# Thymidylate Kinase and a Helical Minibinder, Mutation by Mutation

## The surface being covered

The target is a bacterial thymidylate kinase, and the binder is a 91-residue helical minibinder. The binder covers three neighbouring areas of the target. One is an acidic helical stretch holding E155, E160, E162 and E163, with H156 and I159 among them. The second is a loop running through Y56, H57, V58 and R59. The third is a partly aromatic area around P40, Y70, A100 and Y104.

Helices 1 and 3 of the starting binder make most of the contacts, and its C-terminal tail reaches the aromatic area. Everything said here about structure and binding is a computational inference, not an experimental observation.

Target sequence: MPGFFVTFEGVEGCGKTTQAELLKAELERDGYRVVSTREPGGTEVGERIRQILLDYHVRGMEPLTELFLYLAARAQNVQELIRPALREGAIVIADRFADASLAYQGAGRQIGLSRVLDLNRIATFGLVPDYTILLDVPVEAGMERKSAGHEGASEHDRIEREELDFHSRVREGYLTLARQFSDRIEVFDGTLDREELAKNISERLKRMLKDRGFGP

Starting binder sequence: MRRRRVTAEDVQALIDNMNGLIRILDRYAARYGVDNSELREVLEQAVEEAEEVKEAIENGDDDMADAYQEVEEKMQEQAQRIRAILRRLLF

Backbone model:
């Protein structure tokens, strides 16, 4: 592909959307053509799928149903937006992509990484990012529960504990993927100052683009 | 023969828990742009009902176990709805 495919990954609150916007603006100032997208979403079909996934009135969604909805949005995004933009030589920046399903559904929902890998390969038509920016943050804690072992009856405490457990599995899943695919996934400290993080990301990406002979 | 009385402290703990759930919902609305107004309203009404139970106990009414249980069950139902919302938003 003559274009360059970049993805942002990380748990909620890690600053992915902000950093993706800052990177796009920086690259456009340097004369690159940049196309951005998000998942779930990115296309008319994908945005309708996003509404189903975000509708708080939908109860009892099975993990496999959830996964198939994400995969459907991804398949549409790849064929309608991402591949055409790459064929035209654009840099494509995606706010989440196939690695998110590995972390969230594979590890977080415990569907299993091997199963999700196989399904992702089908849904992406074999498309793999050239570079993945993983923003790592410690899982936000409602405080460590070491000294509070007798608080366990509270329902809001139970909900927060379950959220922490889920996000811990997701974060661990992402870090495992970064080690396994270290040639394309780079971990950044998401707790850094916004502008410092943006500078670190853009400098690294521009070096990679230069090394590959990818220019405006 | 054994009977457990509901105390004002029991009801206050329930109120604190429901307010904690409201804070979780508010955090989600801010973070994800989700309309949680219907669920929030139900929780706010439950807090008002719990305050009435607490006031009755403080005024000497010692037969409030059924009322306490009804408010507790309402809270548990809304907590399950919050869990369902969380599962959808965490991807």
């Amino acid at each position: 592909m003559p274009g360059f495919f970049v993805t942002f990954e990380g748990v909620e609150g890690c600053g992915k959307t902000t950093q993706a916007e800052l990177l796009k603006a920086e690259l456009e100032r340097d004369g690159y053509r940049v196309v951005s997208t998000r998942e779930p979403g990115g296309t008319e079909v994908g945005e309708r799928i996003r509404q189903i996934l975000l509708d708080y009135h939908v109860r009892g969604m099975e993990p496999l149903t959830e996964l198939f909805l994400y995969l459907a949005a991804r398949a549409q995004n790849v064929q309608e937006l991402i591949r055409p933009a790459l064929r035209e030589g654009a840099i494509v920046i995606a706010d989440r992509f196939a690695d998110a399903s590995l972390a969230y559904q594979g590890a977080g929902r415990q569907i299993g990484l091997s199963r999700v890998l196989d399904l992702n390969r089908i849904a992406t038509f074999g498309l793999v990012p050239d570079y993945t920016i993983l923003l790592d943050v410690p899982v936000e804690a409602g405080m460590e529960r070491k000294s509070a072992g007798h608080e366990g009856a509270s329902e809001h405490d139970r909900i927060e504990r379950e959220e922490l457990d889920f996000h811990s599995r997701v974060r661990e899943g992402y870090l495992t993927l970064a080690r396994q695919f270290s040639d394309r996934i780079e971990v950044f400290d998401g707790t850094l100052d916004r502008e410092e993080l943006a500078k670190n990301i853009s400098e690294r990406l521009k070096r990679m683009l230069k090394d590959r002979g990818f220019g405006p | 023969m054994r009977r457990r009385r509901v105390t004002a402290e029991d009801v206050q703990a329930l109120i604190d828990n429901m307010n904690g759930l409201i804070r979780i919902l508010d955090r989600y609305a801010a973070r994800y742009g989700v309309d949680n107004s219907e669920l929030r309203e139900v929780l706010e009404q439950a807090v008002e009902e719990a305050e009435e139970v607490k006031e009755a106990i403080e005024n000497g009414d010692d037969d409030m176990a059924d009322a306490y249980q009804e408010v507790e069950e309402k809270m548990q139902e809304q907590a399950q709805r919050i869990r369902a919302i969380l599962r959808r938003l965490l991807f």

The starting design is the first reference. Each mutant is compared with the current reference and replaces it only if the text says so.

## N17F/L21F

Binder residue N17, on helix 1, lies against the target's S154 and E155 and hydrogen-bonds to H156 and to the backbone of E155 and H156. L21, one turn along, touches E155 and H156. What happens if both become phenylalanine?

The mutant is predicted to bind far more weakly, and the reference stays. The model finds no reliable placement for it, so there are no new contacts to read. A likely factor is that phenylalanine's side chain cannot replace N17's hydrogen bonds.

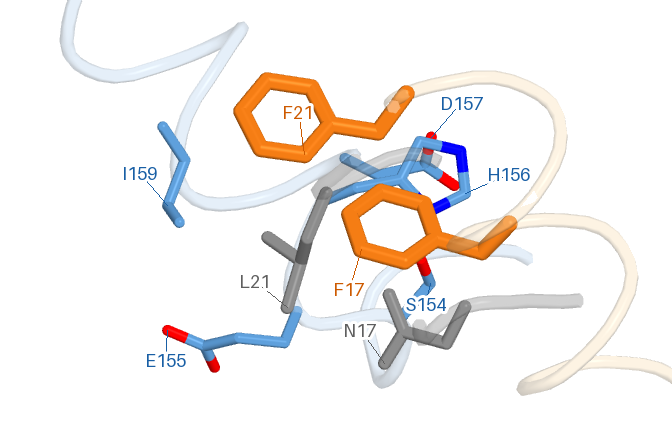
N17F and L21F near target residues S154, E155, H156 and I159, with the old side chains gray, the new ones orange, the target's residues blue, and the mutant laid onto the earlier pose. Here and below, any dashes link polar atoms that lie close in one sampled model; the text goes by what most predictions agree on, which may be fewer bonds.

## Y28N/E38L

Y28, on helix 1 of the binder, hydrogen-bonds to the target's E163. E38, on helix 2, makes only slight contact with Y56 and H57. Can asparagine and leucine take over?

By the model, this mutant is far less likely to bind, so the reference is kept. Again no dependable pose emerges. Asparagine is polar but much smaller than tyrosine, so it may fail to reach E163; the effect of E38L cannot be separated.

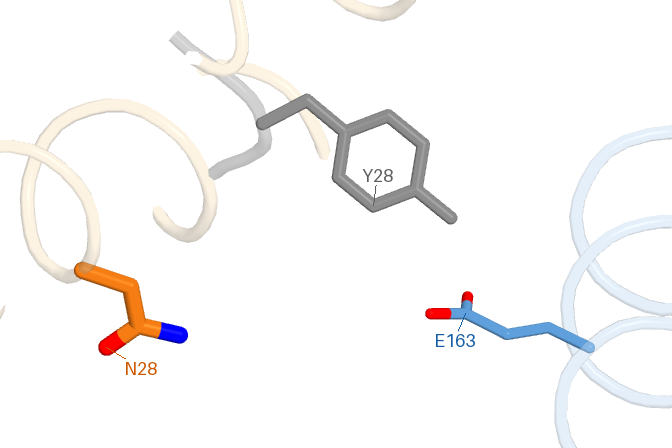
Y28N beside the target's E163, with the mutant laid onto the earlier design's pose.

## I24Y/R87E/F91H

On the binder, I24 sits against the target's H156, I159 and E160. R87 rests on R109 and bonds to it through its own backbone. F91, in the tail, fills space beside P40, Y70, A100 and Y104. Does a more polar trio suit these places?

The predicted effect is strongly negative, and the reference does not change. The mutant has no trustworthy modelled position. With three mutations at once and no new contacts, the cause stays open, though I24Y and F91H both put polar groups where hydrophobic side chains had been.

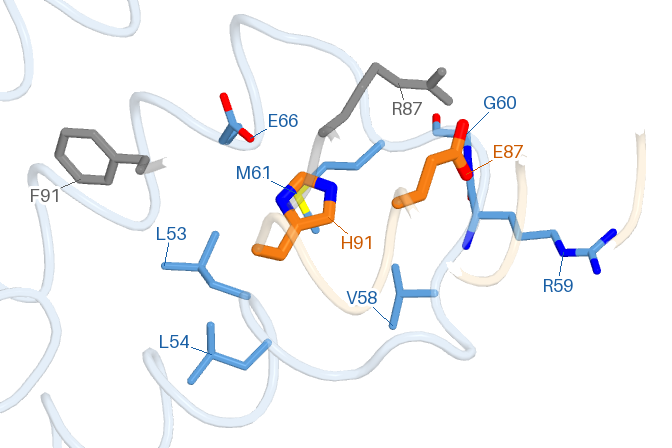
R87E and F91H near target residues L53, L54, V58, R59, M61 and E66, with the mutant laid onto the earlier pose.

## Y28G/R87Q

Here Y28, the hydrogen-bonding partner of the target's E163, becomes glycine, while R87, next to R109, becomes the uncharged glutamine. Is the tyrosine side chain dispensable?

The modelled interaction gets much weaker, and the reference stands. No settled pose is available for comparison. Glycine has no side chain with which to keep the E163 bond, which probably contributes, but R87Q may matter too.

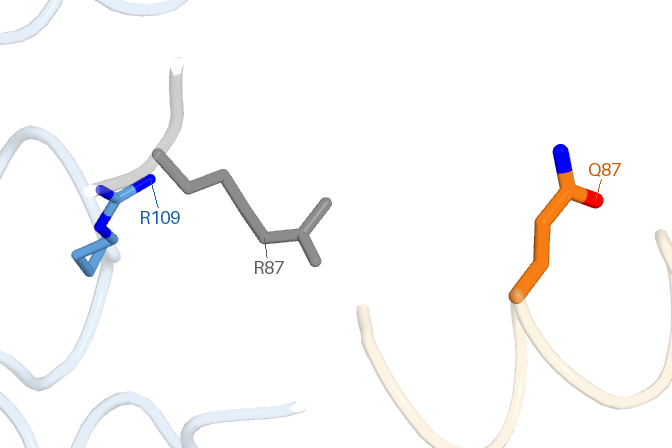
R87Q beside the target's R109, with the mutant laid onto the earlier design's pose.

## L21M/R81M

L21 touches the target's E155 and H156. R81, on helix 3, lies against R59, so two positive charges sit close together. Does methionine serve better at both positions?

This mutant is predicted to bind more tightly and becomes the new reference. M21 keeps H156 but not E155, and M81 still rests on R59. M75, elsewhere on helix 3, loses its contact with E155. The gain plausibly comes from removing the clash of like charges at R59, although the two mutations were not tested apart.

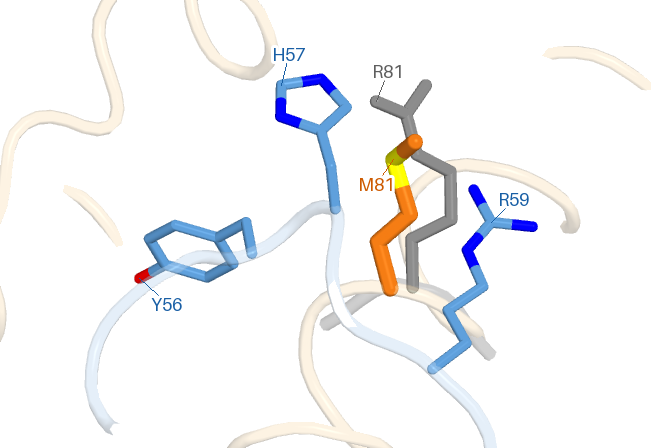
R81M near target residues Y56, H57 and R59.

## V34L/D35P/N36Q/F91L

V34 touches the target's L54 and Y56, N36 also meets Y56, and D35 only grazes it. F91 sits among Y70, A100, S101 and Y104, with a backbone hydrogen bond to R96. Can this connecting segment and the tail both be rebuilt?

The predicted effect is negative, and large, so the reference remains. Binder positions 34, 35 and 36 all lose steady contact with the target. L91 keeps Y70 and Y104 and gains E66, but drops the bond to R96. R31 gains contact with E12, and R88 a bond to the backbone of D55. The losses around Y56 may outweigh these gains.

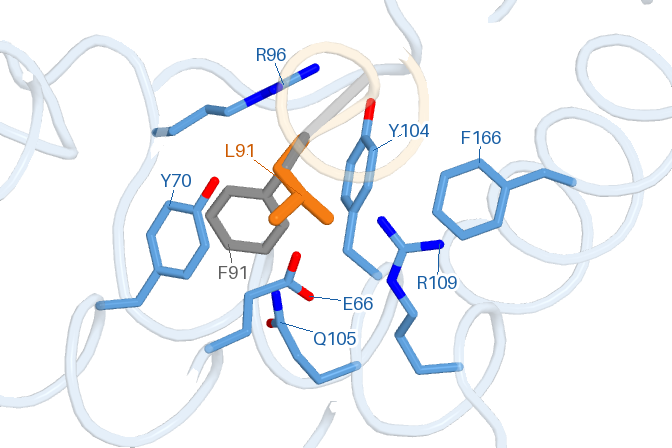
F91L near target residues E66, Y70, R96, Y104 and F166.

## Y28L/V34L/R83N/R88E

Y28 bonds with the target's E163, and V34 touches L54 and Y56. R83 forms salt bridges with E155 and E162. R88 lies against L53 and E66, and its side chain bonds to the backbone of V58. What if two of these arginines give up their positive charge?

By the model, the mutant is far less likely to bind, and the reference holds. It yields no pose worth interpreting. R83N removes the charge that pairs with two glutamates, and R88E sets a negative charge near E66, so electrostatics offer a reasonable but unisolated explanation.

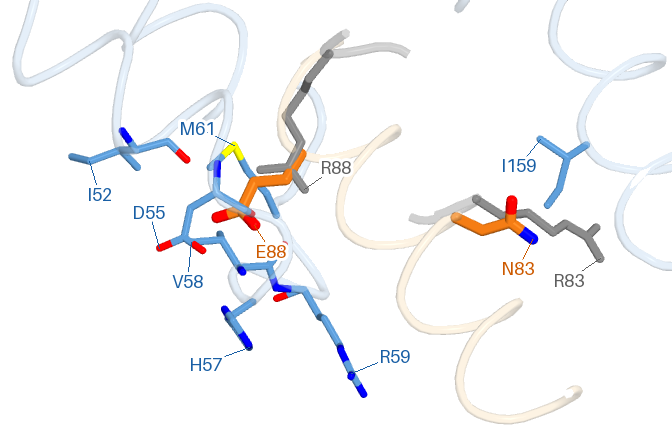
R83N and R88E near target residues D55, H57, V58, R59 and I159, with the mutant laid onto the earlier pose.

## N17D/A84I/L89I

N17 keeps its hydrogen bonds around the target's E155 and H156. A84, on helix 3, has no steady contact, and L89, in the tail, only brushes L54 and Y56. Does aspartate work at 17, and isoleucine at 84 and 89?

The modelled interaction gets stronger, and this mutant is the new reference. D17 retains every contact N17 had. I84 now meets Y56 and R59, while I89 sits more firmly against L54 and Y56. R87 gains a salt bridge with E162, R88 bonds to the backbone of D55, and L90 exchanges F166 for E12. The added hydrophobic surface near Y56 probably helps, though credit cannot be divided.

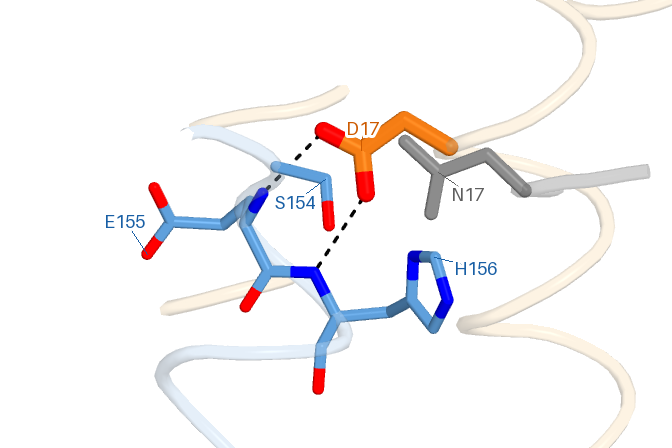
N17D near target residues S154, E155 and H156.

## E38Y/L39Y/I84R/L86K

On helix 2, E38 hydrogen-bonds to the target's H57 and L39 touches Y56. On helix 3, I84 lies against Y56 and R59, and L86 against E163. Would larger or charged side chains do more?

The mutant is predicted to bind more weakly, by a plain margin, and is not carried forward. There are real gains: Y39 adds a bond to H57, and K86 a salt bridge with E162 and a bond to the backbone of I159. But Y38 loses H57, R87 loses E162, and R84 now faces R59. That pairing of like charges may be part of the cost.

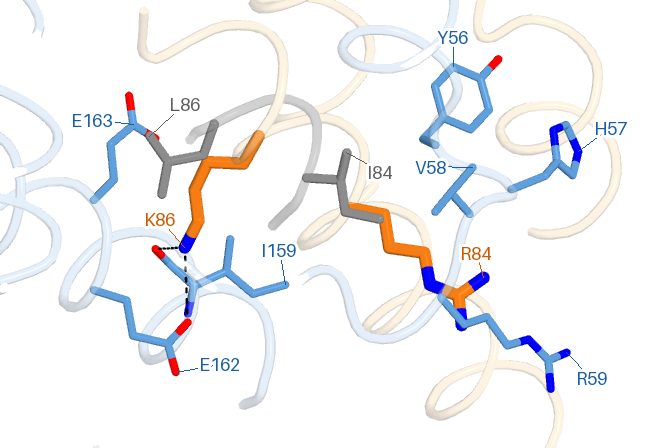
I84R and L86K near target residues Y56, H57, R59, I159, E162 and E163.

## G20A/R83P/I89L/F91A

G20 barely meets the target's H156. R83 holds its salt bridges with E155 and E162, I89 sits on L54 and Y56, and F91 occupies the area formed by P40, Y70, A100 and Y104. How much of this can be trimmed?

The predicted effect is severely negative; the reference is unchanged. A20 does gain contact with H156, and L90 picks up Y104 and a backbone bond to R96. However, P83 keeps only I159, and positions 89 and 91 are left with faint contacts. Uncharged proline cannot form R83's salt bridges, a likely part of the loss.

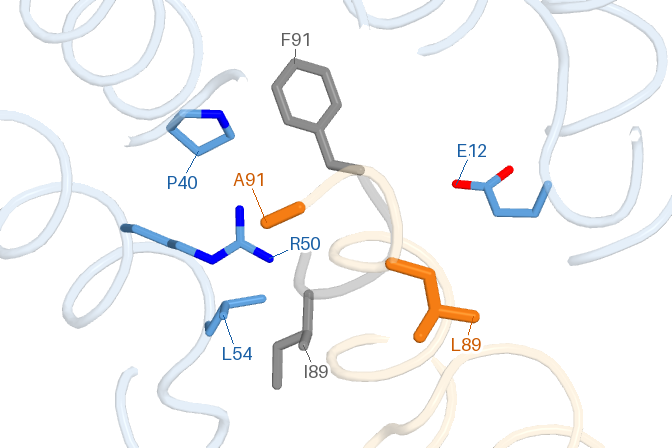
I89L and F91A near target residues E12, P40, R50 and L54, with the old binder laid onto the new pose.

## L39F/A79R

L39 touches the target's Y56, and the small A79, on helix 3, lies against E155. Does an aromatic ring at 39, or a positive charge facing E155, add anything?

This mutant is predicted to bind much more weakly, so it is set aside. The model offers no firm pose. Charge alone would favour arginine near glutamate, so the contacts do not explain the result; the far greater bulk at 79 is one possibility.

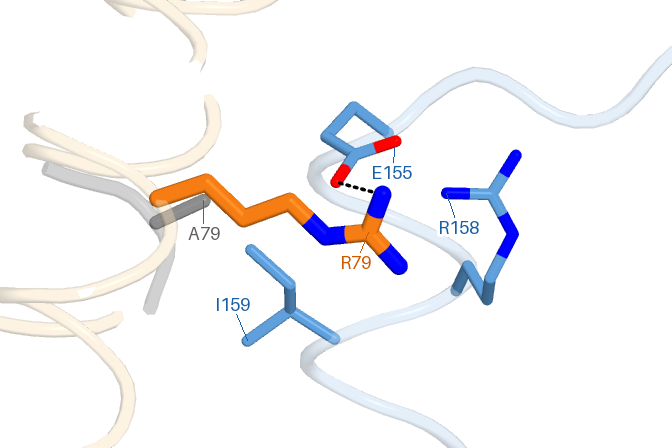
A79R near target residues E155, R158 and I159.

## M21K/R27F/L39T/A79Q

M21 touches the target's E155 and H156, R27 forms salt bridges with E160 and E163, L39 meets Y56, and A79 rests on E155. Can the binder exchange charge and hydrophobic contact between these positions?

By the model, binding becomes far less likely, and the reference survives. Its placement is too uncertain to give contacts. Phenylalanine cannot pair with E160 and E163 as arginine does, which may contribute, but four mutations came together.

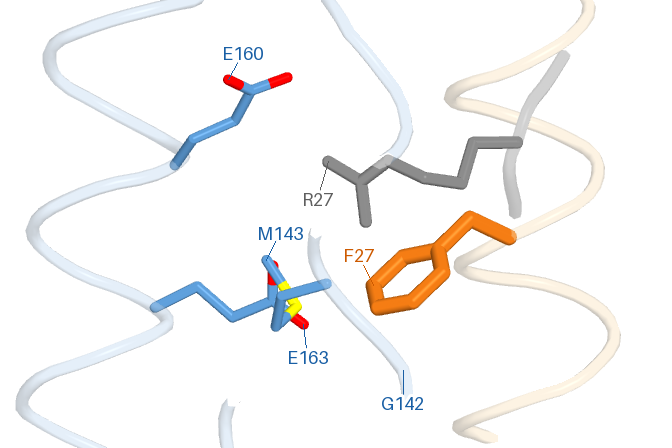
R27F near target residues M143, E160 and E163.

## R23D/Y28L/R31Y

R23 has a slight contact with the target's H156, Y28 bonds to and lies against E163, and R31 has no steady contact. Is this face of helix 1 tolerant?

The modelled interaction weakens greatly, and the reference stays in place. No convincing pose results. Leucine cannot make Y28's side-chain hydrogen bond to E163, a plausible factor; the shares of R23D and R31Y are unknown.

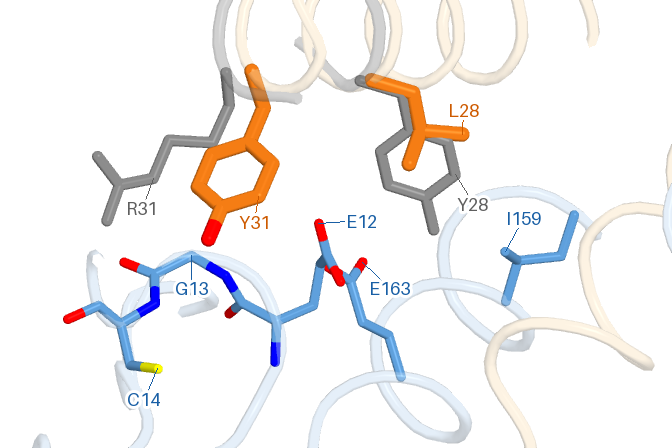
Y28L and R31Y near target residues E12, I159 and E163, with the mutant laid onto the earlier pose.

## N36P/L86F/L90H/F91V

N36 has no steady contact. L86 touches the target's E163, L90 touches E12, and F91 sits by P40, Y70, A100 and Y104, with a backbone bond to R96. What follows from reshaping the tail and enlarging position 86?

The predicted effect is positive, and large: this mutant becomes the reference. P36 still touches nothing steadily. F86 reaches I159, E162, E163 and F166. H90 meets L54 and bonds through its backbone to E12 and R50, while V91 does the same to K16 and R96. I89 now occupies much of F91's former area. R31 and Y32 gain E163, and R88 gains a salt bridge with E66, although R87 loses E162. The broader hydrophobic contact of F86 is a likely contributor, not a proven one.

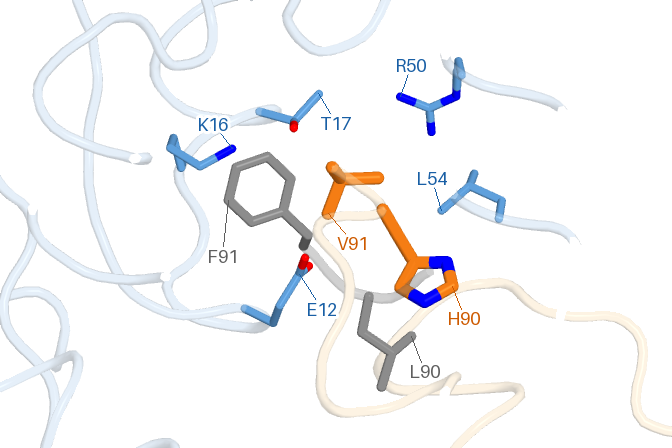
L90H and F91V near target residues E12, K16, T17, R50 and L54, with the old binder laid onto the new pose.

## D17R/F86A/I89Y

D17 hydrogen-bonds around the target's E155 and H156. F86 spans I159, E162, E163 and F166. I89 sits among P40, Y70, R96 and Y104, with a backbone bond to Y70. Can all three be replaced?

The mutant is predicted to bind far more weakly, and the reference stays. R17 retains only faint contact with S154 and E155, and A86 keeps E163 alone. Y89 gains A100 but loses its backbone bond, and R88 loses E66. Alanine's small size fits the shrunken contact at 86, though the other two mutations may be as important.

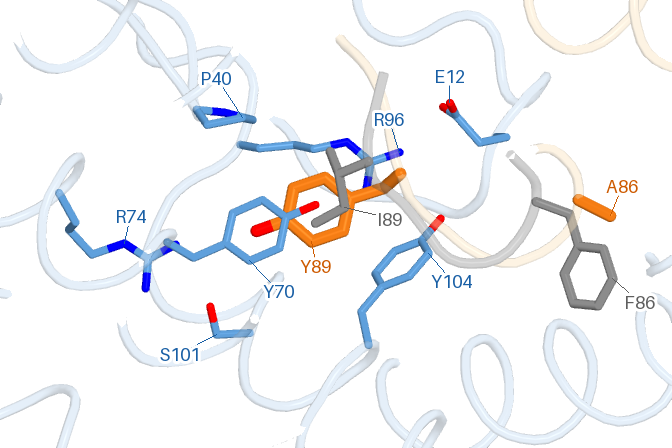
F86A and I89Y near target residues P40, Y70, R96 and Y104.

## M81E/F86H

M81 lies against the target's Y56 and H57, and F86 against I159, E162, E163 and F166. Does a negative charge near R59, paired with a smaller, more polar ring, pay off?

The predicted effect is strongly negative, so the reference is retained. E81 does form a salt bridge with R59, but its contacts with Y56 and H57 go. H86 keeps only E163 and F166. R31 and Y32 lose E163, and E38 loses H57. The new salt bridge apparently does not make up for the lost hydrophobic contact.

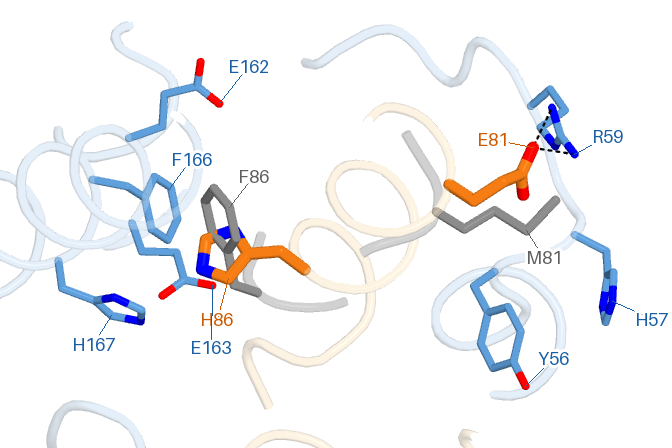
M81E and F86H near target residues Y56, H57, R59, E162, E163 and F166.

## The best design

The overall best is the N36P/L86F/L90H/F91V mutant, which also carries L21M/R81M and N17D/A84I/L89I. It is predicted to bind far more tightly than the starting design.

Final binder sequence: MRRRRVTAEDVQALIDDMNGMIRILDRYAARYGVDPSELREVLEQAVEEAEEVKEAIENGDDDMADAYQEVEEKMQEQAQMIRIIFRRIHV

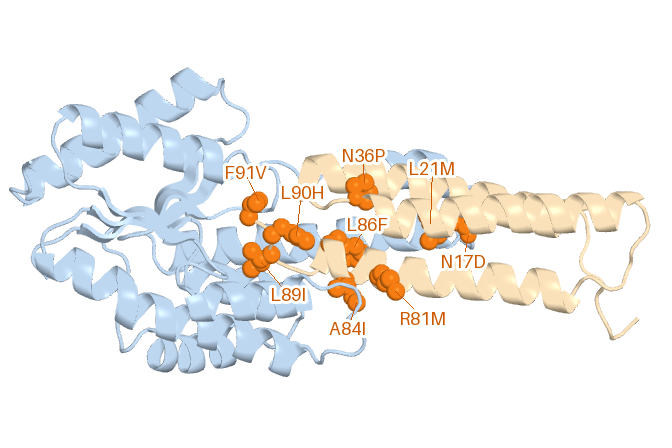
The whole final complex, with the target pale blue, the binder pale orange, and the side chains that differ from the start shown as orange spheres.

## What this target wants from a binder

The predictions favor a binder that meets the acidic helix with hydrogen bonds and positive charge. Position 17 does well with a small polar residue, N or D; F and R there appear only in losing mutants. Y28 should reach E163, and N, G and L all fail in company with other mutations. R27 and R83 supply charge facing the glutamates, and no replacement tried at either is favored.

Between these polar contacts, the predictions favor hydrophobic side chains of fitting size: M21 and I24 by H156, L39 and I84 by Y56, M81 by Y56 and H57, and F86 across I159 and F166. A79 seems best left small beside E155. In the tail, I89 suits the area around P40, Y70 and Y104, while H90 and V91 contribute backbone bonds.

What to avoid, as far as these predictions go, is positive charge facing R59, loss of positive charge opposite the glutamates, and shrinking position 86. A single new salt bridge or hydrogen bond is not enough if broader contact is lost. Because every mutant combines several mutations, these are well-supported guesses about positions, not isolated effects.